# Fitting an antibody to a Pseudomonas response regulator domain

How does an antibody grip a surface where acidic and basic side chains surround only a few nonpolar ones? Burying a charge costs its water shell, so shape and polarity must match together. The target posing this problem is a response regulatory domain-containing protein from Pseudomonas. All structures and binding outcomes here are computed, not measured.

Target sequence: MDVHDAETSQRYPPIALVAEDEVMLRELMIDVLQNEGFEVAAFGTADEALNFLEGKALLVSVVVSNVRMPGHINGIDLAHIVSKRWPFLPIVLMSGYTGLEIQLPKDVPFLRKPWTIDQLATAVKEMRR

Starting Fv: VH: EVQLVESGGGLVQPGGSLRLSCAASGFELDDYFIHWVRQAPGKGLEWVGLILKLVNKIIYDPKFQDRATISADNSKNTAYLQMNSLRAEDTAVYYCARQSGLKIEYWGQGTLVTVSS VL: DIQMTQSPSSLSASVGDRVTITCRASRDIYDRLNWYQQKPGKAPKVLIYYGNQLAEGVPSRFSGSGSGTDYTLTISSLQPEDFATYYCLQSYDEPDTFGQGTKVEIK

Binder residues are marked VH or VL and numbered sequentially along each chain. Unmarked residues belong to the target.

## VH G101F + VL Y92R

Is VH G101F + VL Y92R predicted to cost any binding relative to the starting design? Yes, modelled binding falls sharply.

Beforehand, the VH Gly101 backbone hydrogen-bonds to Glu54, while VL Tyr92 rests against Thr45 and Pro70 and pairs backbones with Gly71. The variant has no reliable placement. Phenylalanine may crowd its loop, or arginine may replace the aromatic packing poorly.

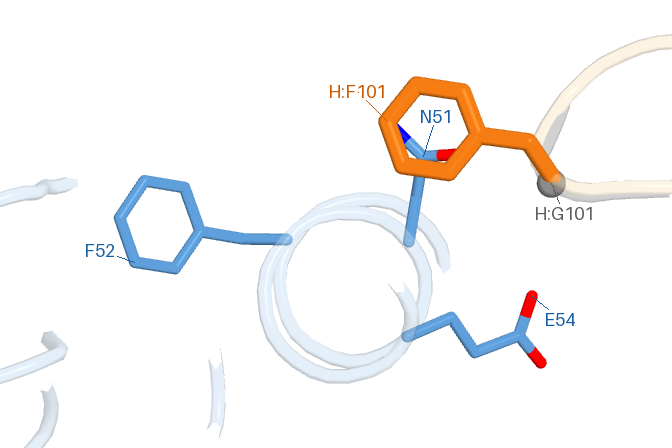
VH G101F overlaid on the earlier pose near Asn51, Phe52 and Glu54, with the old residue gray, the new orange and the target blue. These views use one predicted model apiece and draw its polar contacts as dashes; the text follows the consensus of the predictions, so the two can differ.

## VH D31E + VH F33H

How does the modelled binding of VH D31E + VH F33H compare with that of the running best? The variant is predicted to bind more weakly.

VH Asp31 only grazes Arg85, whereas the longer glutamate lies against Lys84 and Arg85 and salt-bridges Lys84. VH Asp30 also gains a bridge to Lys84, and VH Lys57 a hydrogen bond to the His72 backbone. However, VH His33 keeps only His72 of the phenylalanine's two partners, dropping Ile73, and VH Ile59 leaves His72. The added polar contacts apparently cannot repay the lost packing.

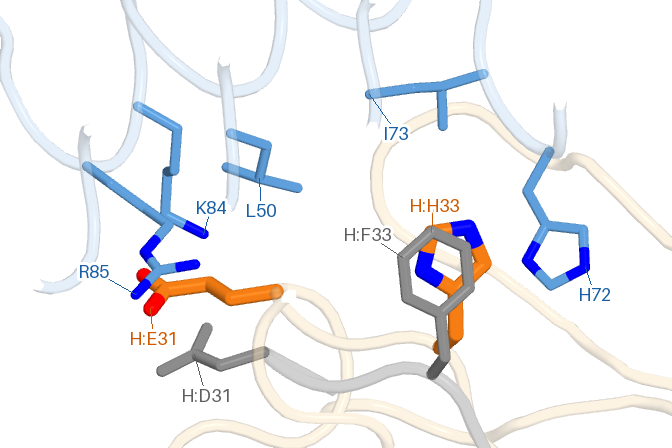
VH D31E + VH F33H with Leu50, His72, Ile73, Lys84 and Arg85.

## VH L102S

Would VH L102S be expected to bind less well than the running best? Yes, much weaker binding is predicted.

In CDR-H3, VH Leu102 lies across Asp47, Glu48 and Asn51, and its backbone hydrogen-bonds to Asn51. With serine, no convincing complex emerges. Serine could offer the same backbone bond, so leucine's nonpolar bulk probably matters, even among polar neighbours.

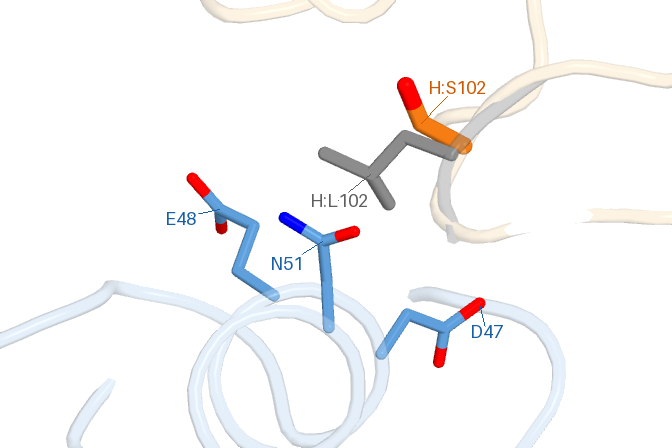
VH L102S overlaid on the earlier pose beside Asp47, Glu48 and Asn51.

## VH Q99L + VH G101L

Would VH Q99L + VH G101L be expected to raise or lower binding? Lower it, and by a wide predicted margin.

VH Gln99 brushes His72 in the running best, and VH Gly101 bonds to Glu54. With two leucines, the binding geometry is uncertain. CDR-H3 may lack room for them, though neither can be blamed separately.

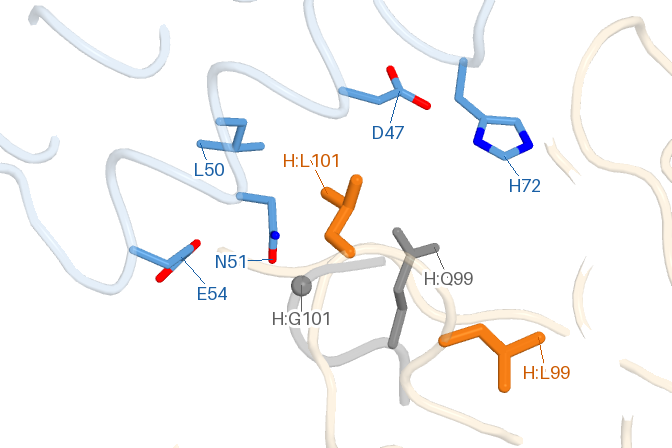
VH Q99L + VH G101L with Asp47, Leu50, Asn51, Glu54 and His72.

## VH Q99F + VL R32G

Does VH Q99F + VL R32G push computed affinity up or down? Far down, the prediction says.

Glycine removes the side chain with which VL Arg32 salt-bridges Asp47, while phenylalanine puts a rigid ring where VH Gln99 skims His72. Either change could explain why the variant finds no dependable fit.

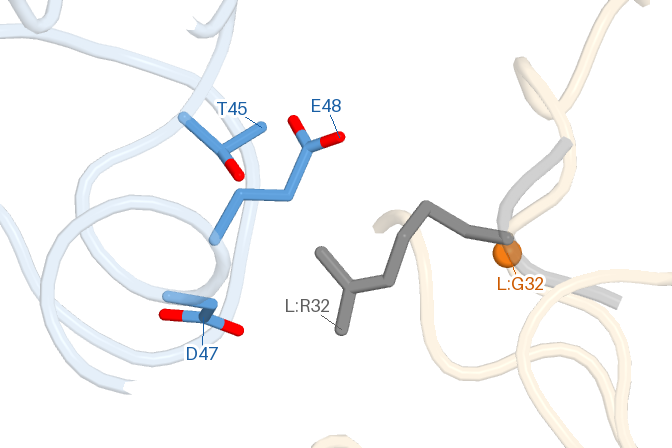
VL R32G with Thr45, Asp47 and Glu48.

## VH L102R + VL S91H

Does VH L102R + VL S91H cost anything in modelled binding? Yes, a large loss is predicted.

Arginine might seem suited to Asp47 and Glu48, but it replaces the VH Leu102 side chain that covers them. Histidine adds bulk where VL Ser91 just reaches His72. No trustworthy pose results. This agrees with a need for the leucine, although the VL swap may contribute.

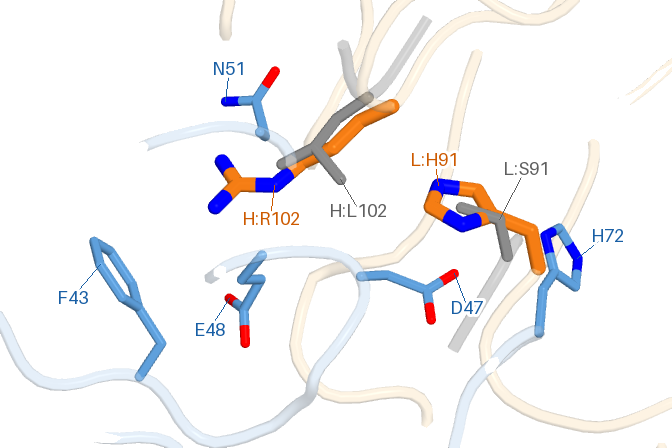
VH L102R + VL S91H with Phe43, Asp47, Glu48, Asn51 and His72.

## VH V55I

Is weaker binding predicted for VH V55I? No, better binding is predicted, and this variant becomes the running best.

In CDR-H2, VH Val55 touches His80 and Ile81. Isoleucine, one carbon larger, keeps both and reaches Asp77, against which VH Lys57 now also settles. Fuller packing along this helix plausibly explains the gain, which comes despite VL Arg32 losing its bridge to Asp47.

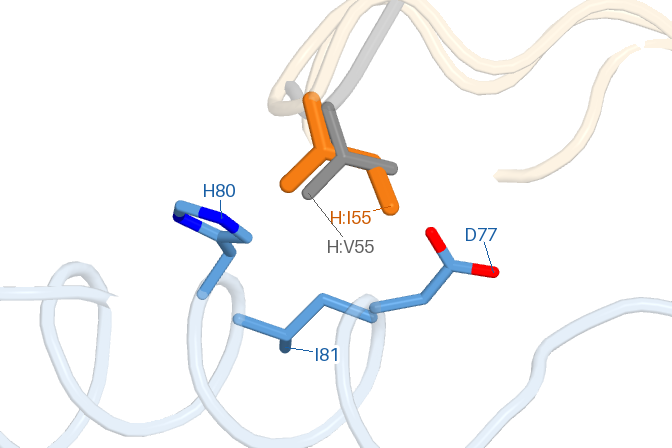
VH V55I with Asp77, His80 and Ile81.

## VH G101N

Is VH G101N expected to raise or lower binding relative to the running best? Neither: predicted binding is about unchanged, and the swap is not kept.

VH Gly101 now makes only glancing contact with Asn51, and asparagine does the same. The position evidently does not require glycine.

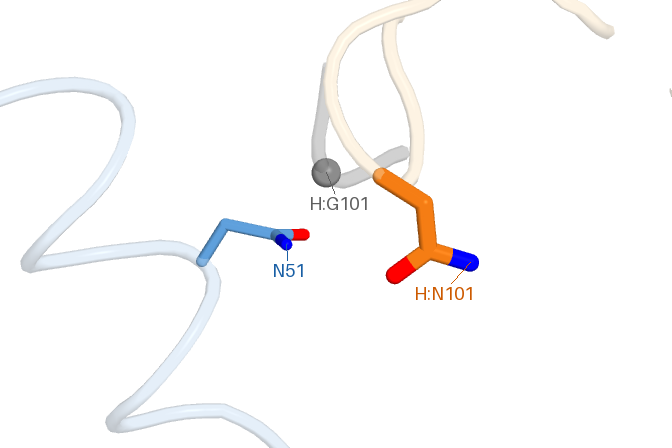
VH G101N beside Asn51.

## VH Y32H + VH K57H

Which way does VH Y32H + VH K57H push computed affinity? Neither way, by the prediction, so the running best stands.

VH position 32 has no lasting target contact with either side chain. VH His57 gives up lysine's packing and salt bridge with Asp77 but hydrogen-bonds to the His72 backbone, while VH Asp31 gains packing and a salt bridge with Arg85. These changes seem to cancel.

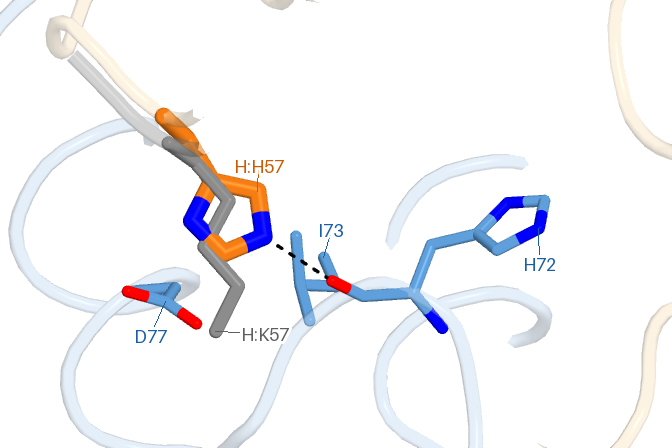
VH K57H with His72, Ile73 and Asp77.

## VH G101T + VL R32T

Does VH G101T + VL R32T carry a cost in modelled binding? Yes, a heavy one is predicted.

In the running best, VH Gly101 grazes Asn51 and VL Arg32 pairs with Glu48. The variant cannot be placed with confidence. Losing a positive charge beside the acidic patch may hurt, as may forcing a branched threonine into CDR-H3.

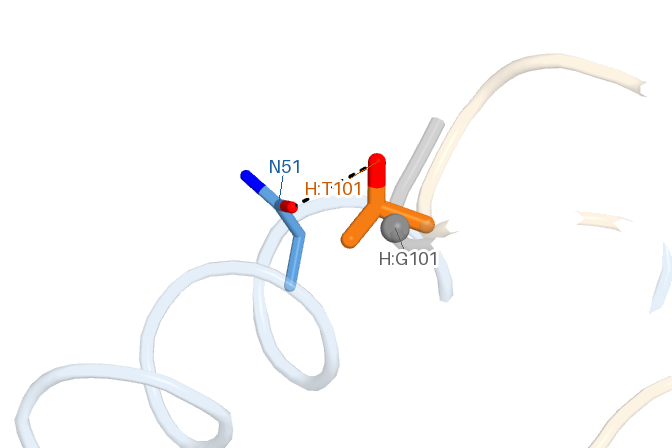
VH G101T beside Asn51.

## VH F33N + VH L50V

How does VH F33N + VH L50V compare with the running best? Its modelled binding is far weaker.

VH Phe33 covers His72 and Ile73, and VH Leu50 also presses against His72. Both replacements are smaller, and no credible complex forms. Together they probably strip away the nonpolar support for this target loop.

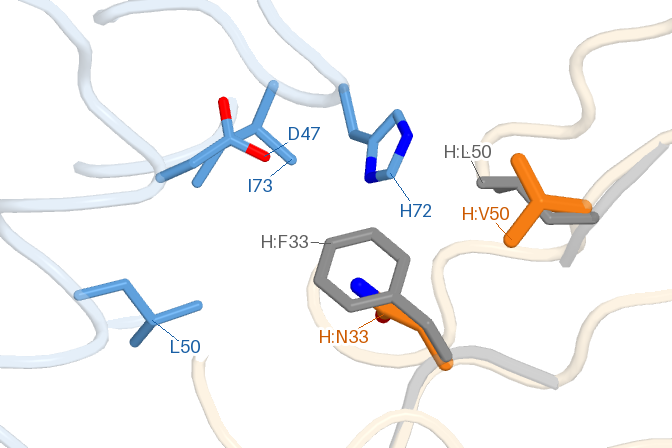
VH F33N + VH L50V overlaid on the earlier pose with Asp47, Leu50, His72 and Ile73.

## VH L54N + VL Y50K

Would VH L54N + VL Y50K be expected to bind less well? Yes, far weaker binding is predicted.

VH Leu54 nestles among Ile81, Lys84 and Arg85, with a backbone hydrogen bond to Lys84. VL Tyr50 leans on Glu48 and hydrogen-bonds to it. The variant's pose is unresolved. Asparagine may suit those hydrocarbon stretches poorly, and lysine's charge may not substitute for tyrosine's shape.

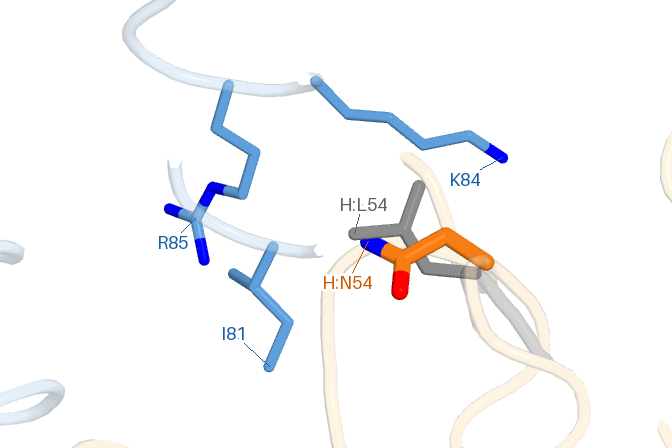
VH L54N with Ile81, Lys84 and Arg85.

## VL Y92V + VL D96N

Would VL Y92V + VL D96N be expected to raise or lower binding? It is predicted to lower it greatly.

These CDR-L3 residues hold the target loop: VL Tyr92 meets Pro70 and the Gly71 backbone, while VL Asp96 touches and hydrogen-bonds to His72. No reliable arrangement follows the swaps. Valine may be too short, or histidine may prefer a carboxylate partner to an amide.

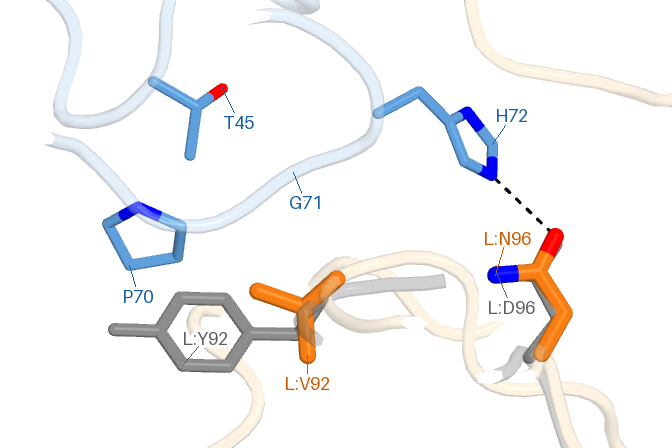
VL Y92V + VL D96N with Thr45, Pro70, Gly71 and His72.

## VH D31Y + VH Q99T

Does VH D31Y + VH Q99T move computed affinity up or down? Up, in the prediction, and both swaps join the running best.

VH Tyr31 lies against Arg85, which aspartate scarcely reaches, while VH Thr99 gives up glutamine's faint contact with His72. Aromatic rings pair well with arginine, making tyrosine a plausible contributor, but neither swap is tested alone.

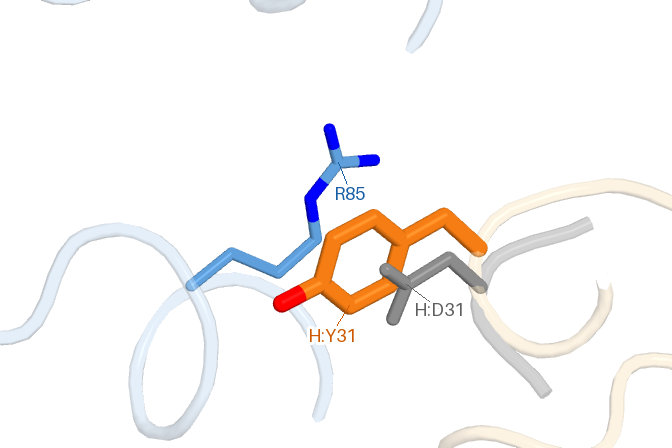
VH D31Y beside Arg85.

## VH G101N + VL E94P

Is VH G101N + VL E94P expected to cost any binding? No, predicted binding improves, and both swaps are carried forward.

VH Asn101, like glycine, only brushes Asn51. VL Pro94 fits against Gly71 and His72, where glutamate merely skims Gly71. Packing also appears between VH Leu102 and Asp47, VL Tyr92 and Thr45, and VL Asp93 and Pro70, although VL Asp96 retains only its hydrogen bond to His72. Since VH G101N alone is neutral in an earlier background, proline is the likelier cause, perhaps by stiffening CDR-L3.

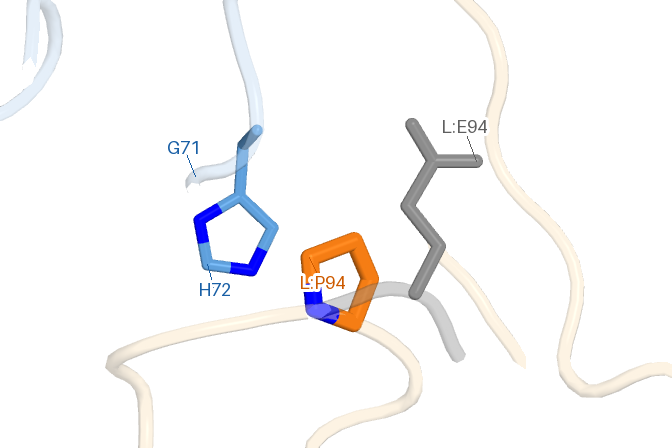
VL E94P with Gly71 and His72.

## What this target wants

The best design overall carries VH D31Y + VH V55I + VH Q99T + VH G101N + VL E94P. It has a confidently modelled interface and is predicted to bind far better than the start.

Final Fv: VH: EVQLVESGGGLVQPGGSLRLSCAASGFELDYYFIHWVRQAPGKGLEWVGLILKLINKIIYDPKFQDRATISADNSKNTAYLQMNSLRAEDTAVYYCARTSNLKIEYWGQGTLVTVSS VL: DIQMTQSPSSLSASVGDRVTITCRASRDIYDRLNWYQQKPGKAPKVLIYYGNQLAEGVPSRFSGSGSGTDYTLTISSLQPEDFATYYCLQSYDPPDTFGQGTKVEIK

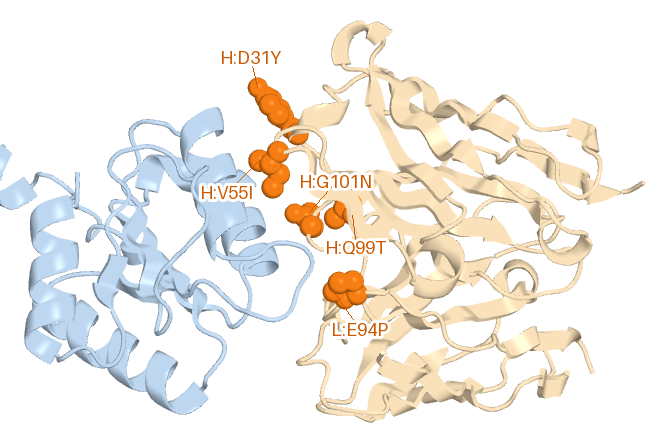
The whole final complex, with the target pale blue, the binder pale orange and side chains that differ from the start as orange spheres.

The predictions favor close packing across this charged surface. On the helices, that means leucine at VH 102 over Asp47, Glu48 and Asn51, and isoleucine at VH 55 against Asp77, His80 and Ile81. Paired swaps suggest, less directly, leucine at VH 54 and tyrosines at VH 31 and VL 50.

Around the loop from Pro70 to Ile73, the favored design places aromatic rings at VH 33 and VL 92, leucine at VH 50, proline at VL 94 and a hydrogen-bonding aspartate at VL 96.

The predictions argue against shrinking the packing residues or trading them for polar ones. Large nonpolar residues at VH 99 or VH 101, threonine at VH 101 and removal of VL Arg32 also warrant caution, though each appears only alongside another swap.